User: The binder covers a patch of strand, loop and helix on Immunodominant antigen B from Staphylococcaceae, where aromatic side chains lie among lysines and small polar residues.

The target is: MKKFTKVILAGGIALSTLLGTTATQFASQSNVAEAAAKPWYNYSGMTGHNGNFILDSNFKNAVKYNNVKINGYNIYADTQSALSYQKYSKEVKVHDQKIMKFASNKAIQAKFPVKKNHISQNQLAKVWGEGKVVKTEKGQSVYYTLNGNNIKFDIQNGYVTEVALGTVISN

The starting 64-residue minibinder is: MRLERVLDYLRREYPGDETAEMFLENAEGVRDEEDDEDLLEFAVFAFGEDQRDVVALARRLLRQ

Co-folded model of the target and the binder:
């Protein structure tokens, strides 16, 4: 396993790849492109007491490579996974999160709260850049698609309230 | 039906396994050949790296 970072947060623990220095240094020295493992991010615990991990570039990179795990569930956030597997999925509650699972450890979506009035839309945009803004009854949603992988941020009063990693198709 | 070979295998070899139980539940509504292939393809993904024997069976049946 490649070197990783462990971060202890209010309500949870995050583990992720350290992109760049450590893995790149070893690969460069060997003259072999030894498994540049896809970026990954593994979050365990509650999200509603914090949520700062959504501002972590390691999290964003793991979304880009479709390699995020939330409370033991691998989240397949691409549209094709939703199209193919939503009909075999069911929603379960895990901690303060809703997981649309299709196997014991696999899901097409994780919806999770973040601490209210904590992460502003401006802070989000510094990490995630410009997204597709859609007005909602209580505020707005900002959609991002990274390498075909979907994430939505719900925003009320200028602050993130909920995240949906992956999609569920209404039809 | 080819799907029944997977279902019988899961009942025999994976009693109590959560993914197998979900798969068996999803298969109860399937009654035609089109859904058979869809569920065999789903088995490859759902059982993935966790139950390689199930994946191998499903892939063999898809090639027939």
């Amino acid at each position: 396993m490649k070197k990783f970072t462990k971060v202890i947060l209010a309500g949870g623990i995050a583990l992720s790849t350290l992109l760049g220095t450590t893995a790149t240094q070893f690969a460069s020295q060997s003259n072999v492109a030894e498994a540049a493992a896809k970026p990954w991010y593994n979050y365990s615990g509650m999200t509603g007491h914090n949520g700062n991990f959504i501002l972590d570039s390691n999290f964003k990179n793991a979304v880009k490579y479709n390699n995020v795990k939330i409370n033991g569930y691998n989240i397949y956030a691409d549209t094709q996974s939703a199209l193919s597997y939503q009909k075999y999925s069911k929603e379960v509650k895990v901690h303060d999160q809703k997981i649309m699972k299709f196997a014991s450890n696999k899901a097409i979506q994780a919806k999770f709260p973040v601490k209210k009035n904590h992460i502003s839309q401006n802070q989000l945009a510094k990490v995630w850049g410009e997204g597709k803004v859609v007005k909602t009854e209580k505020g707005q949603s900002v959609y991002y698609t990274l390498n075909g992988n979907n994430i939505k941020f719900d925003i009320q009063n200028g602050y993130v309230t909920e995240v949906a990693l992956g999609t569920v198709i209404s039809n | 039906m080819r799907l029944e070979r997977v279902l019988d295998y899961l009942r025999r070899e994976y009693p109590g396994d959560e993914t197998a139980e979900m798969f068996l539940e999803n298969a109860e509504g399937v009654r035609d050949e089109e859904d058979d292939e869809d569920l065999l393809e789903f088995a490859v993904f759902a059982f993935g790296e966790d139950q390689r024997d199930v994946v191998a069976l499903a892939r063999r049946l898809l090639r027939q």

How do they meet?

Reply: Every structure and every effect on binding here is computed rather than measured. The binder's second helix lies against target Tyr88, Lys90 and the stretch from Lys101 to Ser104. Its third helix covers target Tyr76, Tyr85, Tyr88 and Phe102, and reaches Lys87, Asn105 and Lys106. All mutations are in the binder, and all residues numbered 76 or higher are the target's.

User: In the second helix, Met22 rests against target Lys90, Lys101, Phe102 and Ala103, while Asn26 touches Tyr88 and hydrogen-bonds to its backbone. Phe42, in the third, meets Tyr85, Tyr88 and Phe102. What does Met22→Glu/Asn26→Ala/Phe42→Ile do to complex formation?

Reply: Complex formation is predicted to be strongly disfavoured relative to the start. No reliable docking emerges. Putting a charge in a packed position, deleting a hydrogen bond and removing an aromatic ring could each contribute.

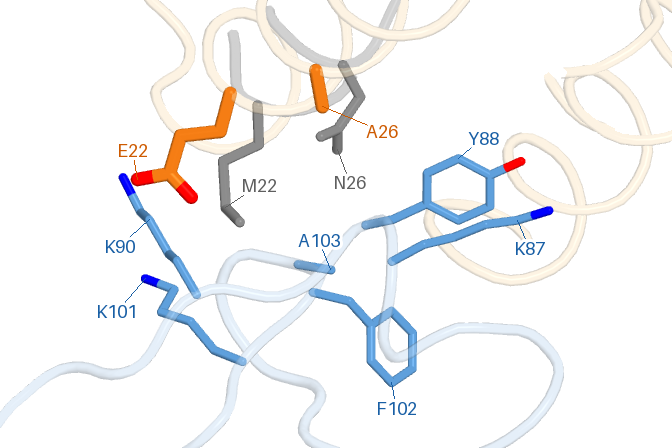
Met22→Glu/Asn26→Ala overlaid on the earlier pose, with old side chains gray, new ones orange, and target residues, including Tyr88, Lys90 and Phe102, blue. In every panel, a dashed line is a polar contact in that particular model; only those that persist from model to model count as bonds in the text.

User: Asp32 sits in a loop with no lasting target contact. In the third helix, Phe45 touches target Tyr76, Tyr85 and Phe102, and Asp50 hydrogen-bonds to Asn105 and forms a salt bridge with Lys106. Is Asp32→Asn/Phe45→Val/Asp50→Leu tolerated without loss of affinity?

Reply: Yes, and predicted affinity even improves, so all three are carried forward. Val45 keeps Tyr85 and Phe102 but gives up Tyr76, Leu50 lies against Asn105, and the backbone of binder Gly48 gains a hydrogen bond to Lys106. The helix may settle more comfortably, though no single mutation can take the credit.

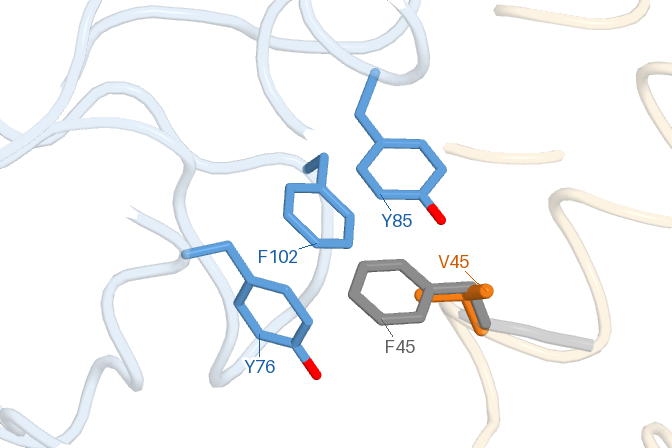
Phe45→Val beside target Tyr76, Tyr85 and Phe102.

User: Met22→Arg/Val45→Ala/Leu50→Arg alters the methionine between target Lys90 and Lys101, the valine on Tyr85 and Phe102, and the leucine on Asn105. Is this variant stronger or weaker than the best design so far?

Reply: Much weaker, by prediction, with no convincing placement on the target. The arginines may be repelled by nearby target lysines, and alanine offers the aromatic rings little surface.

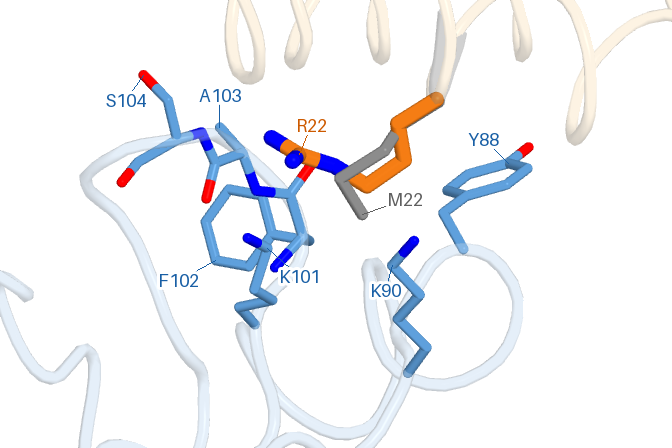
Met22→Arg overlaid on the earlier pose, near target Lys90, Lys101 and Phe102.

User: Glu18, in the second helix, forms a salt bridge with target Lys101 and touches Ser104. How does Glu18→Leu/Met22→Asn/Leu50→Phe, which also alters the contacts around Phe102 and Asn105, affect complex formation?

Reply: It is predicted to be heavily disfavoured, and the bound arrangement is uncertain. Leucine cannot pair with a charge, and asparagine is shorter and more polar than methionine, so the second helix plausibly loses its grip. The phenylalanine's share is unknown.

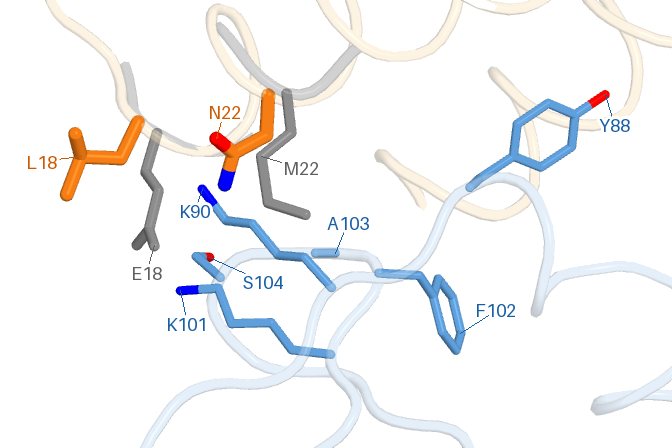
Glu18→Leu/Met22→Asn overlaid on the earlier pose, near target Lys101, Phe102 and Ser104.

User: Thr19, also in the second helix, touches target Ala103 and hydrogen-bonds to the backbone and side chain of Ser104. Is Glu18→Ala/Thr19→Ile/Leu50→Tyr tolerated, given that it also replaces partners of Lys101 and Asn105?

Reply: No, much of the predicted affinity is lost. The binder finds no dependable position. Isoleucine branches like threonine but lacks its hydroxyl, and alanine cannot make the salt bridge, so lost polar contacts are a likely cause, perhaps alongside tyrosine's bulk.

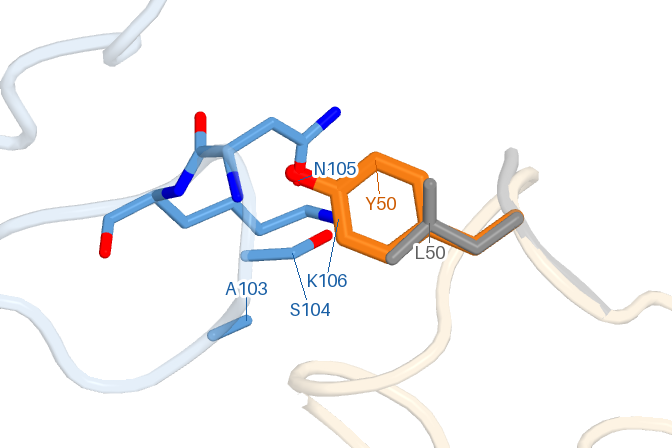
Leu50→Tyr overlaid on the earlier pose, near target Ser104, Asn105 and Lys106.

User: Leu39, in the third helix, leans on target Tyr88. Does Leu39→Lys alone make a stronger or weaker binder?

Reply: A far weaker one is predicted, with no trustworthy docking. This single change shows that the position matters, probably because leucine's branched, nonpolar tip suits the tyrosine ring better than a flexible, charged chain does.

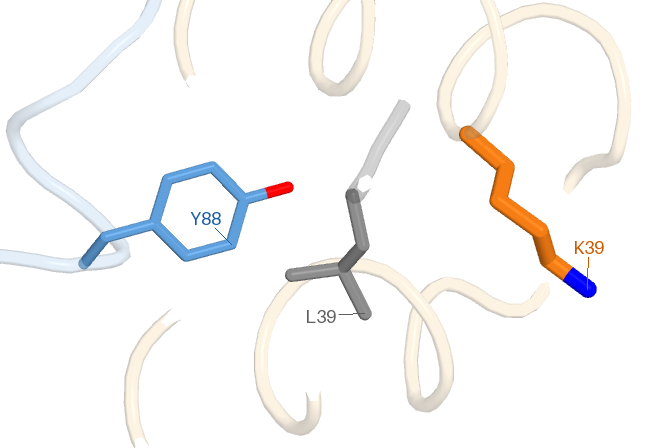
Leu39→Lys overlaid on the earlier pose, beside target Tyr88.

User: Its neighbour Asp38 only grazes target Lys87 and Tyr88 in the best design so far. What does Asp38→Gly do to complex formation?

Reply: It is predicted to leave complex formation essentially unaffected, and is not kept. Gly38 still brushes Tyr88. Elsewhere, target Lys106 gains a salt bridge with binder Glu49 and loses its hydrogen bond to the backbone of binder Ala46. The aspartate seems to add little here, or these changes offset each other.

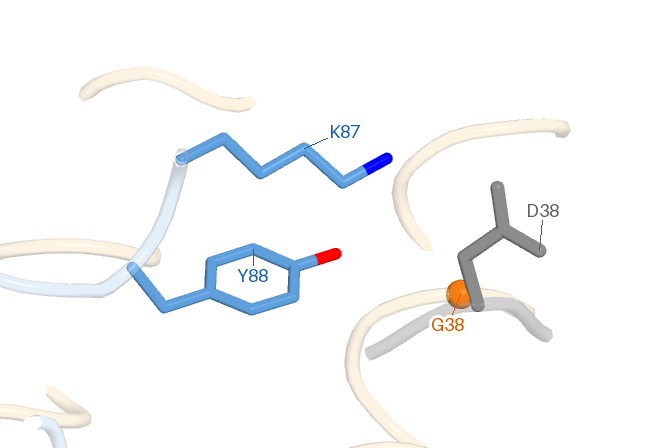
Asp38→Gly beside target Lys87 and Tyr88.

User: Phe42 and Val45 share target Tyr85 and Phe102, Phe42 also meets Tyr88, and the Gly48 backbone bonds to Lys106. Does the third helix tolerate Phe42→Tyr/Val45→Tyr/Gly48→Tyr?

Reply: No, modelled affinity falls sharply, and no clear binding mode remains. The larger side chains may crowd the interface or bury hydroxyls without partners.

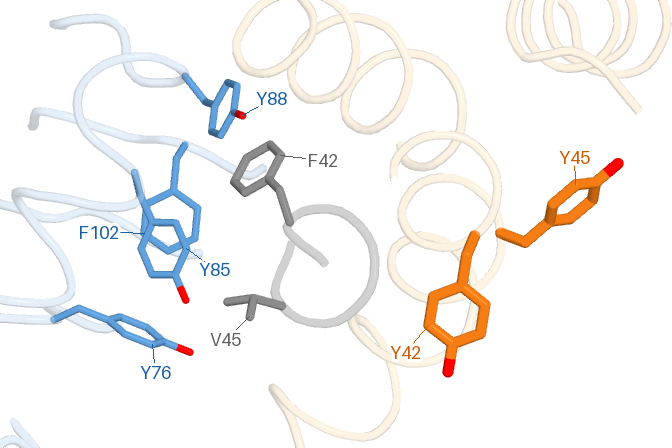
Phe42→Tyr/Val45→Tyr overlaid on the earlier pose, among target Tyr76, Tyr85, Tyr88 and Phe102.

User: Glu49, in the third helix, has no persistent target contact in the best design so far. Is the Glu49→Asp variant stronger or weaker?

Reply: Stronger, according to the prediction, and it becomes the best design so far. Asp49 forms a salt bridge with target Lys106. The charge is unchanged, so the likely gain is geometric: a chain shorter by one carbon holds its carboxylate near the lysine with less freedom to wander.

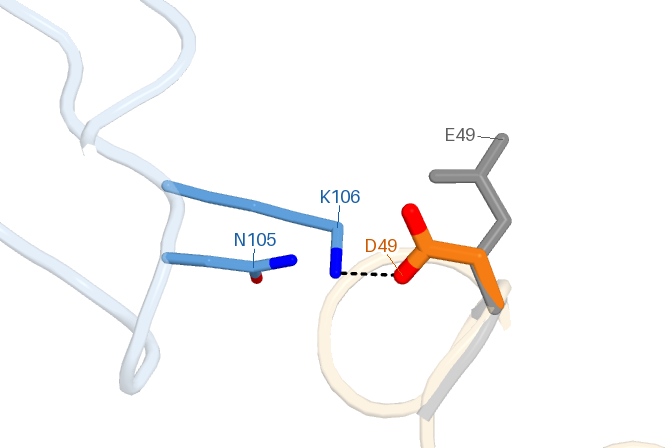
Glu49→Asp beside target Asn105 and Lys106.

User: Val45→Phe/Asp49→Glu/Leu50→Asp restores the starting residues at positions now touching target Tyr85, Phe102, Lys106 and Asn105. What happens to complex formation?

Reply: It is predicted to be disfavoured. Phe45 regains Tyr76, and Asp50 bonds to Asn105 and pairs with Lys106, but Glu49 holds no steady contact and the Gly48 backbone bond disappears. Losing Asp49 plausibly explains part of the decline, and the extra aromatic contact does not make up for it.

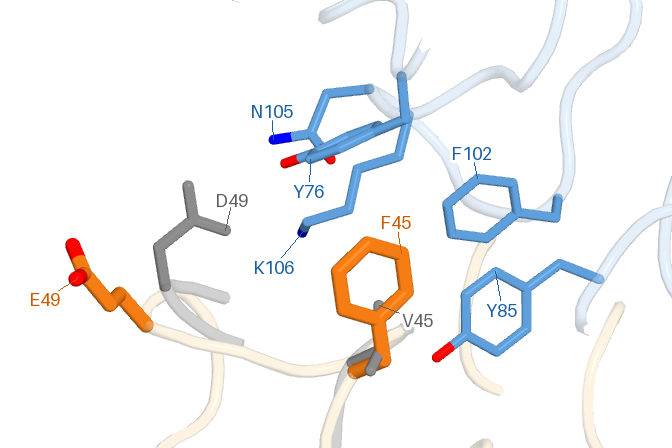
Val45→Phe/Asp49→Glu with target Tyr76, Tyr85, Phe102 and Lys106.

User: Thr19 bonds to target Ser104, Asn26 bonds to the Tyr88 backbone, and Phe42 sits among the aromatic rings. Can Thr19→Ile/Asn26→Ala/Phe42→Met be made without losing affinity?

Reply: No, a large loss is predicted, and the binder cannot be placed with confidence. Neither isoleucine nor alanine can make side-chain hydrogen bonds, and methionine lacks a flat ring, so both helices may suffer.

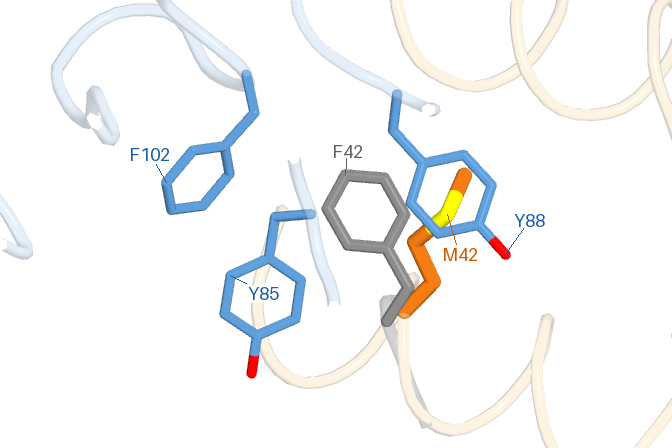
Phe42→Met overlaid on the earlier pose, among target Tyr85, Tyr88 and Phe102.

User: Glu25, in the second helix, has no stable target contact, whereas Met22 and Val45 both touch target Phe102 and its surroundings. Is Met22→Pro/Glu25→Ala/Val45→Phe stronger or weaker than the best design so far?

Reply: It is expected to be far weaker, and has no well-defined bound structure. Proline lacks methionine's reach and the backbone hydrogen a helix needs, which makes it a likely culprit, though it is not tested alone.

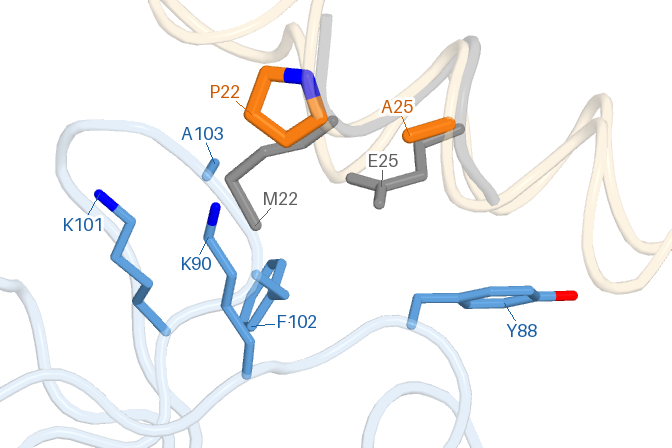
Met22→Pro/Glu25→Ala overlaid on the earlier pose, near target Tyr88, Lys90 and Phe102.

User: Asp36 in the third helix, Gln51 in the following loop and Leu61 in the fourth helix all lack steady target contacts. How does Asp36→Glu/Gln51→His/Leu61→Ala affect complex formation?

Reply: Complex formation is predicted to be favoured, and all three are kept. None of the new residues engages the target steadily either. Binder Asp38 gains a hydrogen bond to Tyr88, while Gly48 loses its bond to Lys106. An indirect adjustment of the helices is possible, but the contacts do not clearly explain the gain.

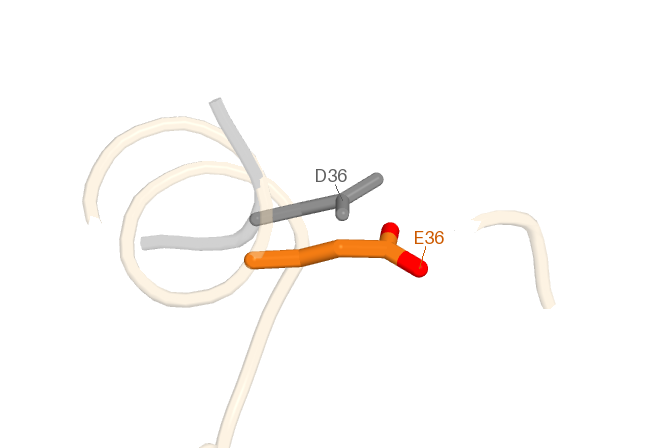
Asp36→Glu, with no target residue near enough to be drawn.

User: Leu50 rests against target Asn105. Is Leu50→Ile tolerated?

Reply: Yes, with predicted affinity about unchanged, so leucine stays. Isoleucine makes the same contact, which suggests that the branching of this nonpolar side chain matters little.

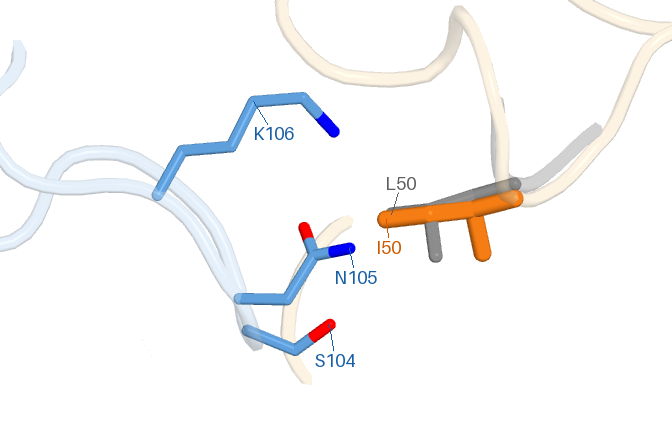
Leu50→Ile beside target Ser104, Asn105 and Lys106.

User: Leu39 now hydrogen-bonds to target Tyr88 through its backbone as well as lying against it. In this setting, is the Leu39→Lys variant stronger or weaker?

Reply: Again far weaker in the prediction. This time Lys39 still touches Tyr88, but the backbone bond is absent. Simply reaching the ring is apparently not enough without leucine's shape and nonpolar character.

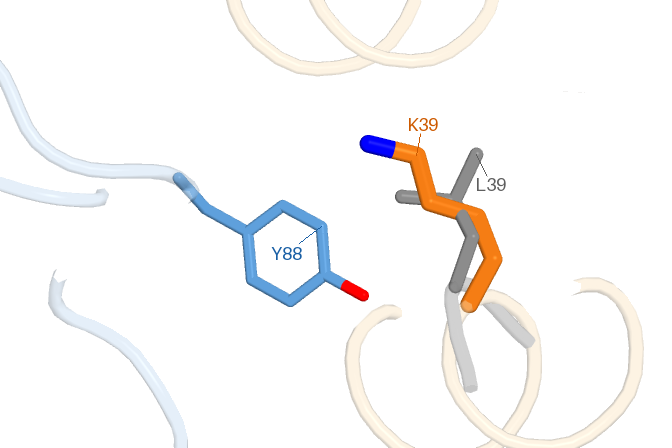
Leu39→Lys beside target Tyr88.

User: What does Leu39→Asn, at that same contact with target Tyr88, do to complex formation?

Reply: It is predicted to be strongly disfavoured. Asn39 makes no lasting contact, the binder shifts, and the hydrogen bonds from Asp38 to Tyr88 and from the Ala46 backbone to Lys106 are lost. Together with the lysine variants, this suggests that nonpolar packing here helps position the whole third helix.

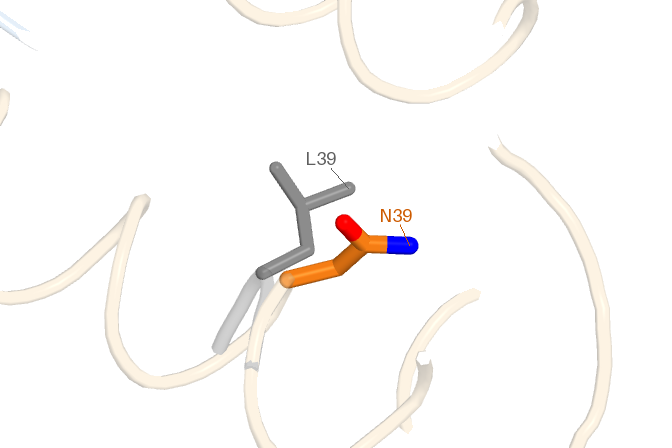
Leu39→Asn with the old binder overlaid on the new pose and no target residue near enough to be drawn.

User: Asp49 now bonds to target Asn105 as well as pairing with Lys106, while Val45 still meets Tyr85 and Phe102, and Leu50 meets Asn105. Is Val45→Phe/Asp49→Glu/Leu50→Asp tolerated in this design?

Reply: No, predicted affinity drops. Phe45 adds Tyr76 and a backbone hydrogen bond to Lys106, and Asp50 bonds to Asn105, but Glu49 disengages. Neither acid pairs with Lys106, which may account for the loss.

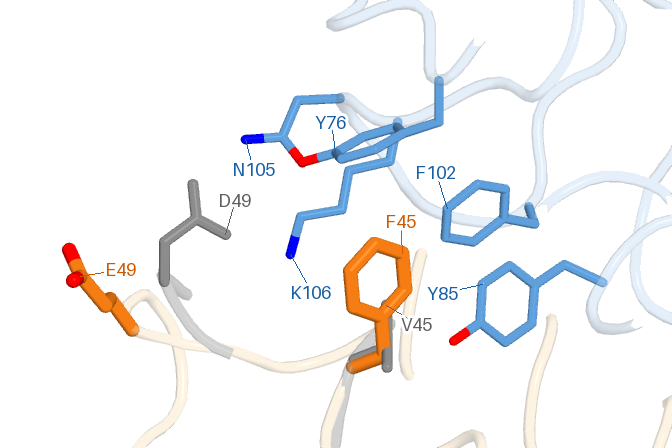
Val45→Phe/Asp49→Glu with target Tyr76, Phe102, Asn105 and Lys106.

User: Which design is best overall, and what does this target want from a binder?

Reply: The best carries Asp32→Asn/Asp36→Glu/Phe45→Val/Glu49→Asp/Asp50→Leu/Gln51→His/Leu61→Ala. It is predicted to bind far better than the start, with a confidently modelled interface.

Its sequence is: MRLERVLDYLRREYPGDETAEMFLENAEGVRNEEDEEDLLEFAVVAFGDLHRDVVALARRALRQ

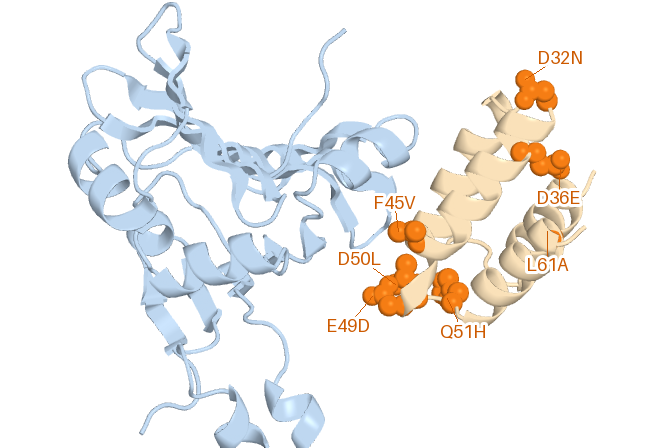
The whole final complex, with the target pale blue, the binder pale orange and side chains that differ from the start as orange spheres.

The predictions favour a nonpolar centre against target Tyr85, Tyr88 and Phe102, supplied by binder Met22, Leu39, Phe42 and Val45. The case for leucine at 39 is the most direct, since the others change only in combination.

Around that centre, they favour well-placed polar partners: binder Glu18 for target Lys101, Thr19 for Ser104, Asn26 for the Tyr88 backbone, and a short acid at 49 for Lys106 and Asn105. Of these, only Asp49 is tested alone. Position 50 accepts leucine or isoleucine. Asp38 engages Lys87 and Tyr88 in the final design, although it is dispensable in an earlier one.

The predictions argue against lysine or asparagine at 39. Less specifically, they argue against combinations that put charged, polar or helix-breaking residues at 22, strip the second helix of its hydrogen bonds to the target, or load the third helix with tyrosines.